Student: The target is an HPt domain-containing protein from unclassified Bacteroidota: MSTQEPKPYNLKKLSGFLGDDPQQVVEMIGLFLETIPPELVLLKENAARGCFDEVATIAHRIKPSLDVFDLQQAMKVIRTLELFSKDGATQREVPALVEELTVTLQYALKIMADELRH

The starting nanobody, numbered sequentially, is: QVQLQESGGGLVQPGGSLRLSCAASGLTVLDYLLSWYRQAPGKERELVATTNSSSSTTQYADSVKGRFTISRDNAKNTVSLQMNSLKPEDTAVYYCNLFSISGAQYYDYWGQGTQVTVSS

Structure prediction before any mutation:
């Protein structure tokens, strides 16, 4: 029997927070799937326009959602994105970091969506 | 209209090789997360290989690592899976999948599948 790769997220933190209620976990996955893509669009738009204070604000706003799903790679990228957006010496790196975050989350979003469909 | 068509499946002996191809029309594969899934009889569909839009990050199921290689050809608008050292446990219908969250919308396209049978 083949072994699956570890998921890019885990549900232990969320499940504990929700009292191990599987239906509430499913609902929170659905909410995450619904809310994150619009935030990524806003990140891309603000990075392209050079609105780096808004990039930092958006990054800060979505971090709790990434943390609750224990999205460790996405957390690394978003912390760097927030930090670099606040410093003029690193702002030129921001569009590439937004792309890296998008790619990282796209994979996680796919695997989460697969779980909801079975 | 988006269409994905897999090809390259067939019957092969253990230790043999096959190359699956997925031809896409109505979209550009460059913009998508590209994956191969498989489904053996009586089992759930499982992820086999995936690669991101930049090809900088590629993931494989542990059961196929070192034997299978996912690749894309943007000029031909295709995704491929090179399968070496095939085992009977690799017998399944293989599906190509293209996924994107472009513009805050989900795009999740599946092919019709191609049968791979590994048997003496």
């Amino acid at each position: 029997m083949s072994t699956q790769e570890p998921k890019p997220y885990n549900l232990k933190k969320l499940s504990g927070f929700l009292g191990d209620d599987p239906q509430q976990v499913v609902e929170m996955i659905g909410l995450f799937l619904e809310t994150i893509p619009p935030e990524l669009v806003l990140l891309k738009e603000n990075a392209a326009r050079g609105c780096f204070d808004e990039v930092a604000t958006i990054a800060h706003r979505i971090k709790p959602s990434l943390d609750v799903f224990d999205l460790q790679q996405a957390m690394k990228v978003i912390r760097t994105l927030e930090l670099f957006s606040k410093d003029g010496a690193t702002q030129r790196e921001v569009p590439a970091l937004v792309e890296e975050l998008t790619v990282t989350l796209q994979y996680a979003l796919k695997i989460m969506a697969d779980e909801l469909r079975h | 209209q988006v269409q994905l068509q897999e090809s390259g499946g067939g019957l092969v002996q253990p230790g043999g090789s096959l190359r699956l191809s997925c031809a896409a029309s109505g979209l550009t594969v460059l913009d998508y997360l590209l994956s191969w899934y498989r489904q053996a009889p009586g089992k759930e569909r499982e992820l086999v290989a995936t690669t991101n839009s930049s090809s900088s990050t590629t993931q494989y199921a542990d059961s196929v690592k070192g034997r299978f290689t996912i690749s894309r050809d943007n000029a031909k608008n295709t995704v491929s899976l090179q399968m070496n050292s095939l085992k009977p446990e690799d017998t399944a219908v293989y599906y190509c999948n293209l996924f994107s969250i472009s513009g805050a919308q989900y795009y999740d396209y599946w092919g019709q599948g191609t049968q791979v049978t590994v048997s003496s």

Tutor: All structures and binding outcomes here are computed predictions, with nothing measured in an assay.

Student: Should Q59I/F99Y/G103F go into affinity maturation?

Tutor: No, predicted binding falls sharply. Originally, CDR2's Q59 rests against target Y107, while in CDR3, F99 lies against target Q106 and K110, and G103 grazes target V41. The mutant has no reliable pose, and no single change can be blamed.

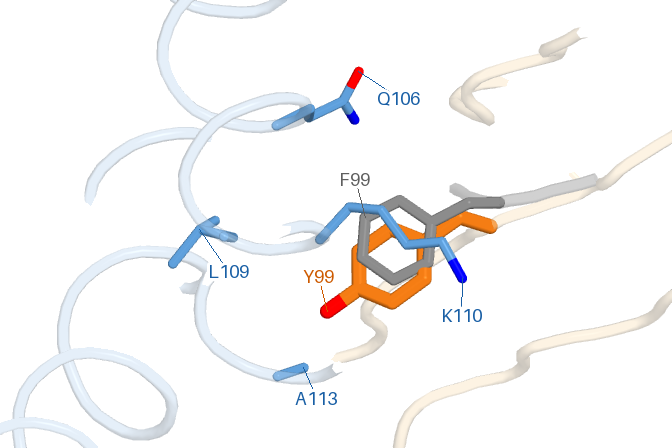
F99Y beside target Q106, L109, K110 and A113, with the old side chain gray, the new one orange and target residues blue. Only one of the repeated predictions is pictured each time, with dashes for its possible hydrogen bonds; some don't hold up in repeat predictions, and the text doesn't count them.

Student: Claim: S100T binds better than the working design. Agree or disagree?

Tutor: Disagree; the prediction is about equal. Either side chain at this CDR3 position only brushes target Q106. Elsewhere, hydrogen bonds to target K110 and Q106 give way to nonpolar contacts with P37 and L109, perhaps an even trade. We keep the starting design.

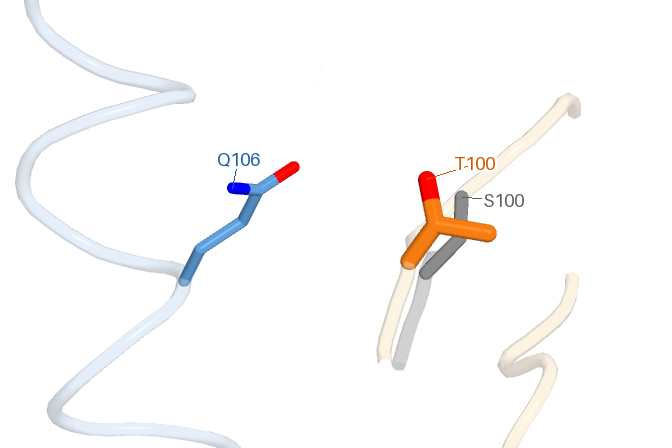
S100T beside target Q106.

Student: How does L33Q/F99M alter the interaction?

Tutor: It is greatly diminished in the prediction, with no dependable pose. The binder's L33, in CDR1, nestles against target Q106, Y107 and K110, sharing two partners with F99. A polar amide and a flexible methionine may cover that patch poorly, though their effects can't be separated.

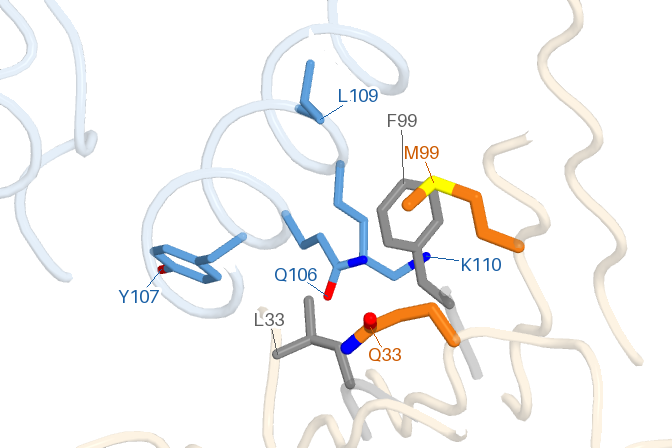
L33Q/F99M with target Q106, Y107, L109 and K110.

Student: With N97K/F99Y/D108N, does the binder hold on any differently?

Tutor: Yes, its predicted hold is far weaker, and its placement is uncertain. In CDR3, N97 hydrogen-bonds to target K110, and D108 forms salt bridges with target K110 and R117. Adding positive charge and removing negative charge here plausibly hurts, but F99's ring changes too.

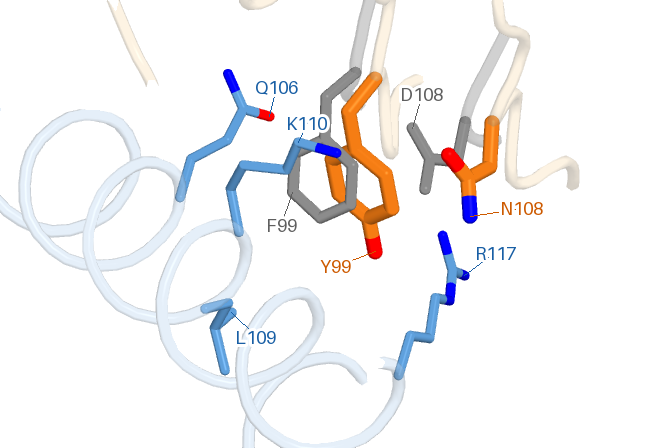
F99Y/D108N laid onto the earlier pose, with target Q106, L109, K110 and R117.

Student: What's the binding outcome of N52S?

Tutor: A predicted improvement. In CDR2, N52 presses against target V103, whereas serine only skims it. Perhaps the smaller side chain relieves crowding, or avoids holding an amide against a nonpolar surface. This becomes the working design.

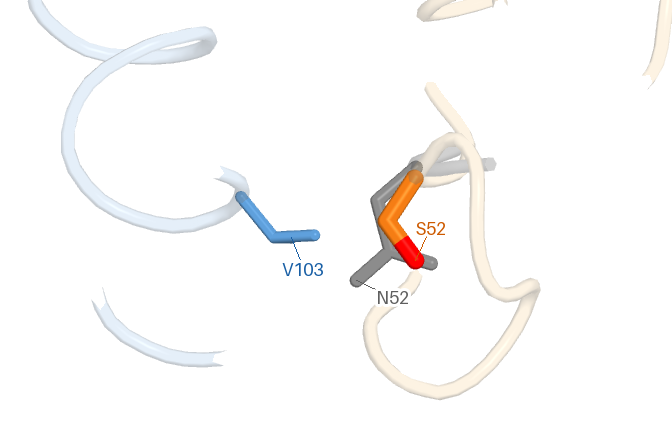
N52S beside target V103.

Student: Does L30D/I101V/Q105R reduce binding?

Tutor: No, predicted binding increases. In CDR3, V101 keeps isoleucine's contacts with target P37, Q106 and L109, including a backbone hydrogen bond to Q106, and adds L40. Nearby, R105 newly brushes target P37, while the binder's A104 eases away from it. CDR1 position 30 has no lasting contact before or after. Valine may fit this largely nonpolar patch better, but the gain belongs to the trio, and all three carry forward.

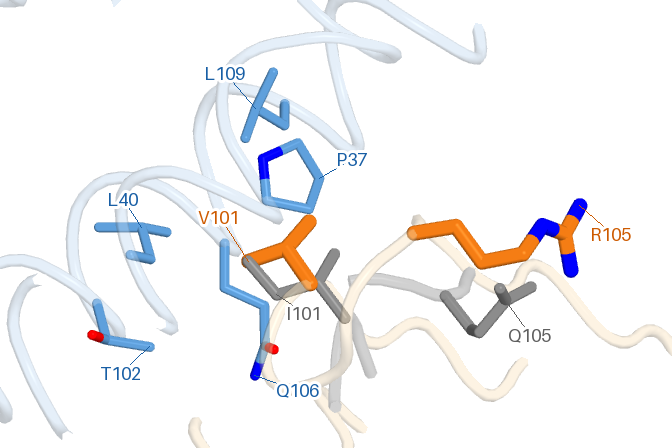
I101V/Q105R with target P37, L40, T102, Q106 and L109.

Student: Should Y32L go into affinity maturation?

Tutor: No, it seems to undermine predicted binding. Both side chains at this CDR1 position scarcely reach target Q106. The binder's D31 gains a salt bridge with target K44 but also approaches the like-charged E99. The contacts don't clearly explain the loss; tyrosine may support the loop's shape.

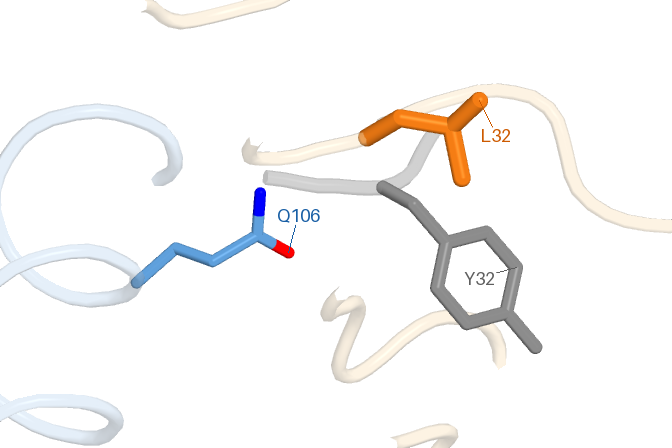
Y32L beside target Q106.

Student: Claim: N97R beats the working design. Agree or disagree?

Tutor: Disagree; it is predicted to bind far worse, without a credible pose. By now N97 only grazes target K110, so little direct contact is at stake. More likely, a long, positive side chain suits the space near that lysine poorly, which also fits the mutant containing N97K.

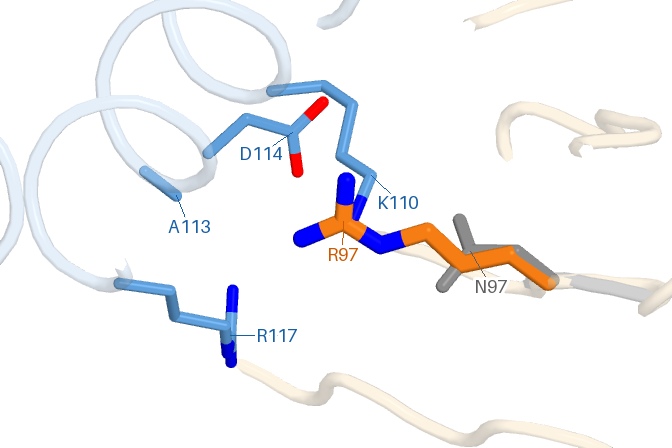
N97R laid onto the earlier pose, with target K110, A113, D114 and R117.

Student: How does S53Y/S100N alter the interaction?

Tutor: The predicted interaction is much diminished. Both serines touch the target only lightly. Y53, in CDR2, now leans on target E99, and N100 hydrogen-bonds to target Q106. However, the binder's V101 loses its hold on Q106, and framework Y37 no longer packs against target D114. The larger side chains may displace existing contacts.

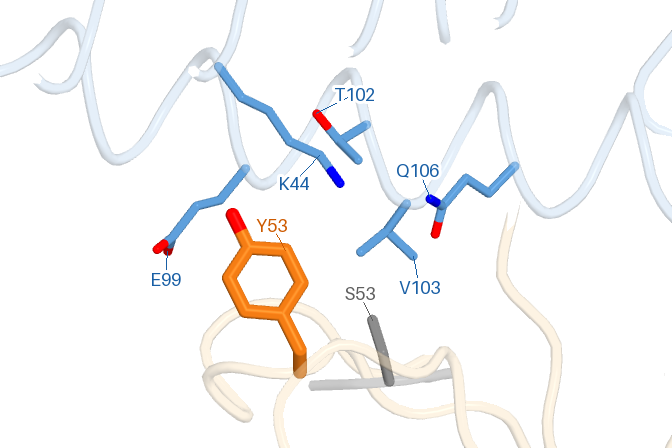
S53Y with target K44, E99, T102, V103 and Q106.

Student: With S100T/A104Y, does the binder hold on any differently?

Tutor: Yes, it is predicted to hold on better. In CDR3, Y104 lies against target P38 and V41, which alanine hardly reaches, and an aromatic ring suits such nonpolar surfaces. T100 still only brushes target Q106, which trades its contacts with the binder's F99 and V101 for hydrogen bonds with S53. S100T alone looked neutral in the starting design, but A104Y never appears alone, so the pair shares the credit. Both join the working design.

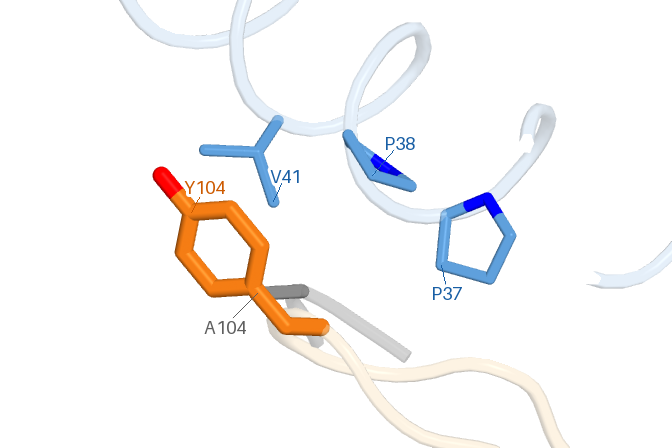
A104Y with target P37, P38 and V41.

Student: What's the binding outcome of S52A?

Tutor: A predicted reduction. Alanine still skims target V103 but loses serine's light contact with Q106. The binder's S53 also loses its backbone hydrogen bond to Q106, although T100 gains a bond there. Since serine outperforms both asparagine and alanine, this position probably favors something small with a hydroxyl.

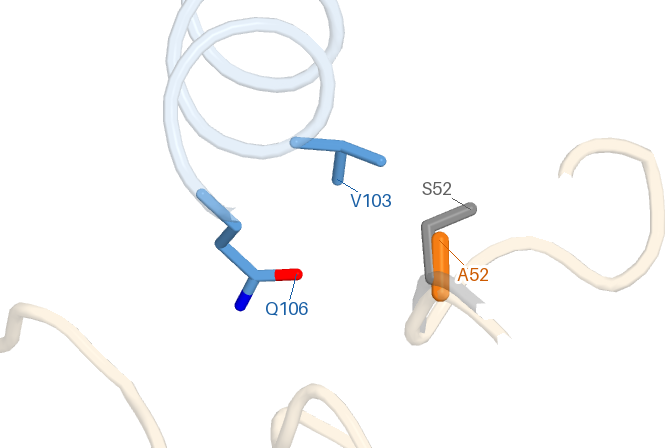
S52A with target V103 and Q106.

Student: Does G103D reduce binding?

Tutor: Yes, sharply, according to the prediction. The binder's G103 sits lightly by target P37 and V41; aspartate brushes only V41. S53 loses its hydrogen bonds to target Q106 and V101 leaves target L109, while F99 and T100 pick up Q106 contacts. A charge may be unwelcome on this nonpolar surface, or the loop may need glycine's flexibility.

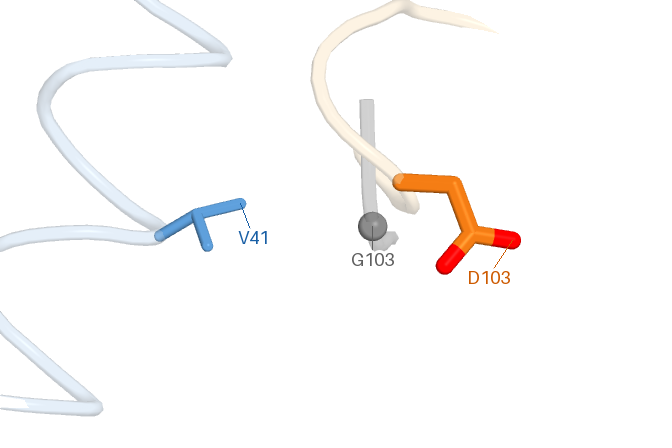
G103D beside target V41.

Student: Should S56T/D108E go into affinity maturation?

Tutor: No, binding is expected to weaken. CDR2 position 56 grazes target V103 either way. E108 keeps the salt bridge to target K110 but loses R117, which pairs with the binder's framework E44 instead; Y37 also gains a hydrogen bond to K110. Aspartate's shorter reach may suit bridging both charges, though S56T could contribute to the loss.

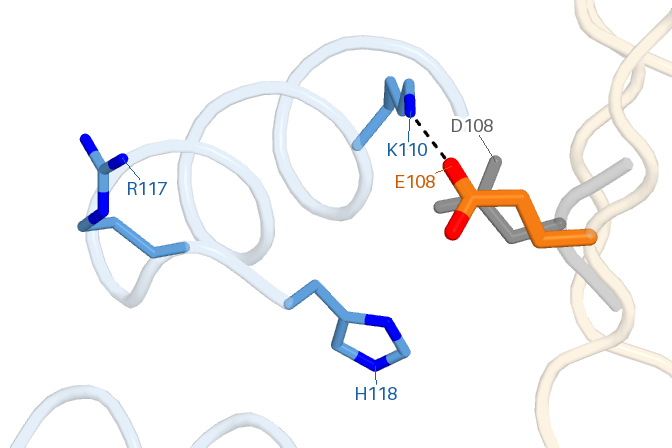
D108E with target K110, R117 and H118.

Student: Claim: S52G/G103K is a better binder. Agree or disagree?

Tutor: Disagree; predicted binding is far worse. K103 lies against target P38 and V41, and other contacts appear, but G52 loses touch with target Q106. S53's hydrogen bonds to Q106 disappear, as does V101's contact with target L40. Either change could be responsible, since each position also suffers when altered alone.

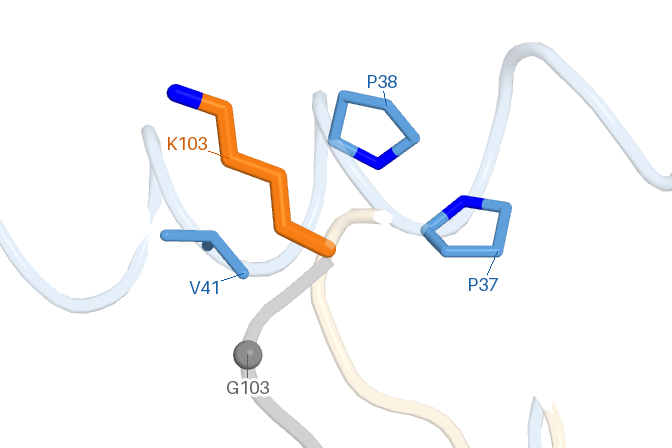
G103K with target P37, P38 and V41.

Student: How does F99V alter the interaction?

Tutor: It is greatly diminished in the model, leaving no trustworthy pose. In the working design, F99 covers target L109 and K110. Valine is nonpolar too, but probably too short to replace the ring across the leucine and the lysine's hydrocarbon stem.

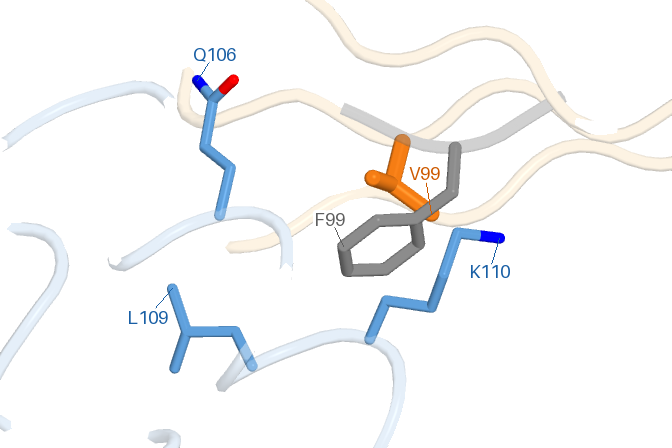
F99V with target Q106, L109 and K110.

Student: With L33F in the binder, does it hold on any differently?

Tutor: Yes, the predicted hold is far weaker, with no settled pose. Leucine fits against target Q106, Y107 and K110, where a rigid ring may be too bulky. Together with the mutant containing L33Q, this suggests that shape matters as well as nonpolar character.

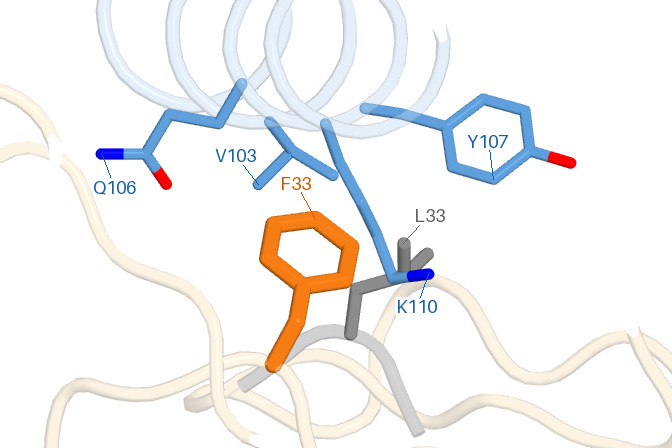
L33F with target V103, Q106, Y107 and K110.

Student: What's the binding outcome of Q59M/G103W/D108Y?

Tutor: A large predicted reduction, and the mutant can't be placed reliably. It replaces Q59 against target Y107, puts a bulky ring at the glycine near target P37 and V41, and removes the charge that pairs with target K110 and R117. Any of these could matter.

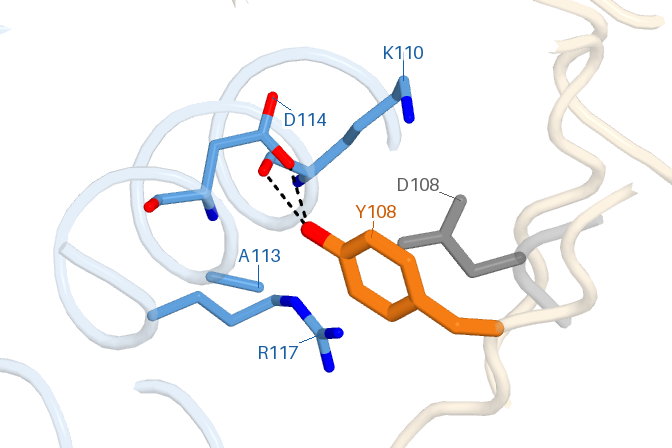
D108Y with target K110, A113, D114 and R117.

Student: Does S53D/F99W/Y104F reduce binding?

Tutor: Yes, predicted binding drops steeply, with no convincing pose. The changes replace the serine bonded to target Q106, enlarge the ring against target L109 and K110, and remove the hydroxyl from the ring on target P38 and V41. Their effects can't be separated, though every mutant replacing F99 fares badly.

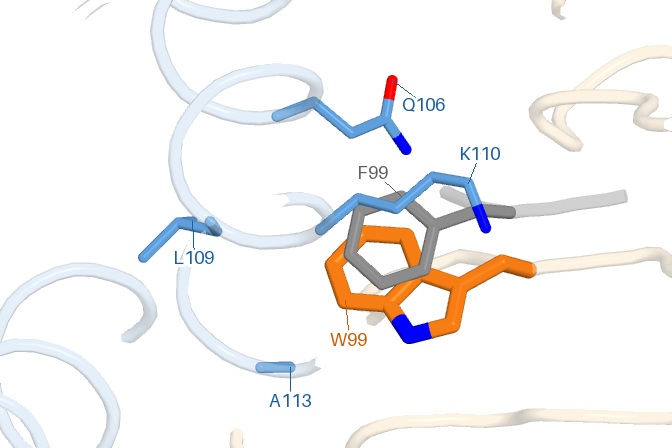
F99W with target Q106, L109, K110 and A113.

Student: Which design is best overall?

Tutor: The one carrying L30D/N52S/S100T/I101V/A104Y/Q105R. It is predicted to bind far better than the start, with a confidently modelled interface: QVQLQESGGGLVQPGGSLRLSCAASGLTVDDYLLSWYRQAPGKERELVATTSSSSSTTQYADSVKGRFTISRDNAKNTVSLQMNSLKPEDTAVYYCNLFTVSGYRYYDYWGQGTQVTVSS

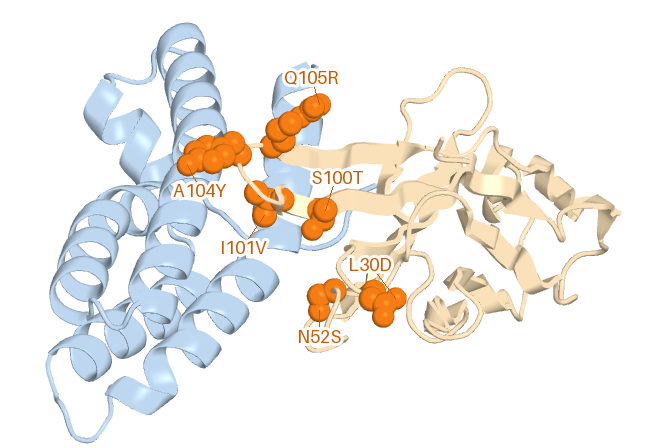
The final complex, with the target pale blue, the binder pale orange and side chains that differ from the start as orange spheres.

Student: So what does this target want from a binder?

Tutor: The predictions favor close nonpolar packing along the helix bearing target Q106, Y107, L109 and K110, supplied by the binder's L33 and F99. Framework L47 and CDR2's T50, T57 and Q59 surround target Y107. CDR3 covers the adjoining nonpolar patch: compact V101 on target P37, L40 and L109, aromatic Y104 on P38 and V41, and Y106 on target L33, P37 and L109.

For polar contacts, they favor serines at binder positions 52 and 53, the latter hydrogen-bonding to target Q106, along with Y37 bonded to target D114 and aspartate at 108 bridging target K110 and R117.

They disfavor resizing the binder's L33 or F99, placing positive charge at 97, and replacing Y32 with leucine or G103 with anything charged or bulky, though some of that evidence comes from combined changes. New contacts alone don't ensure better predicted binding, especially when existing ones are displaced.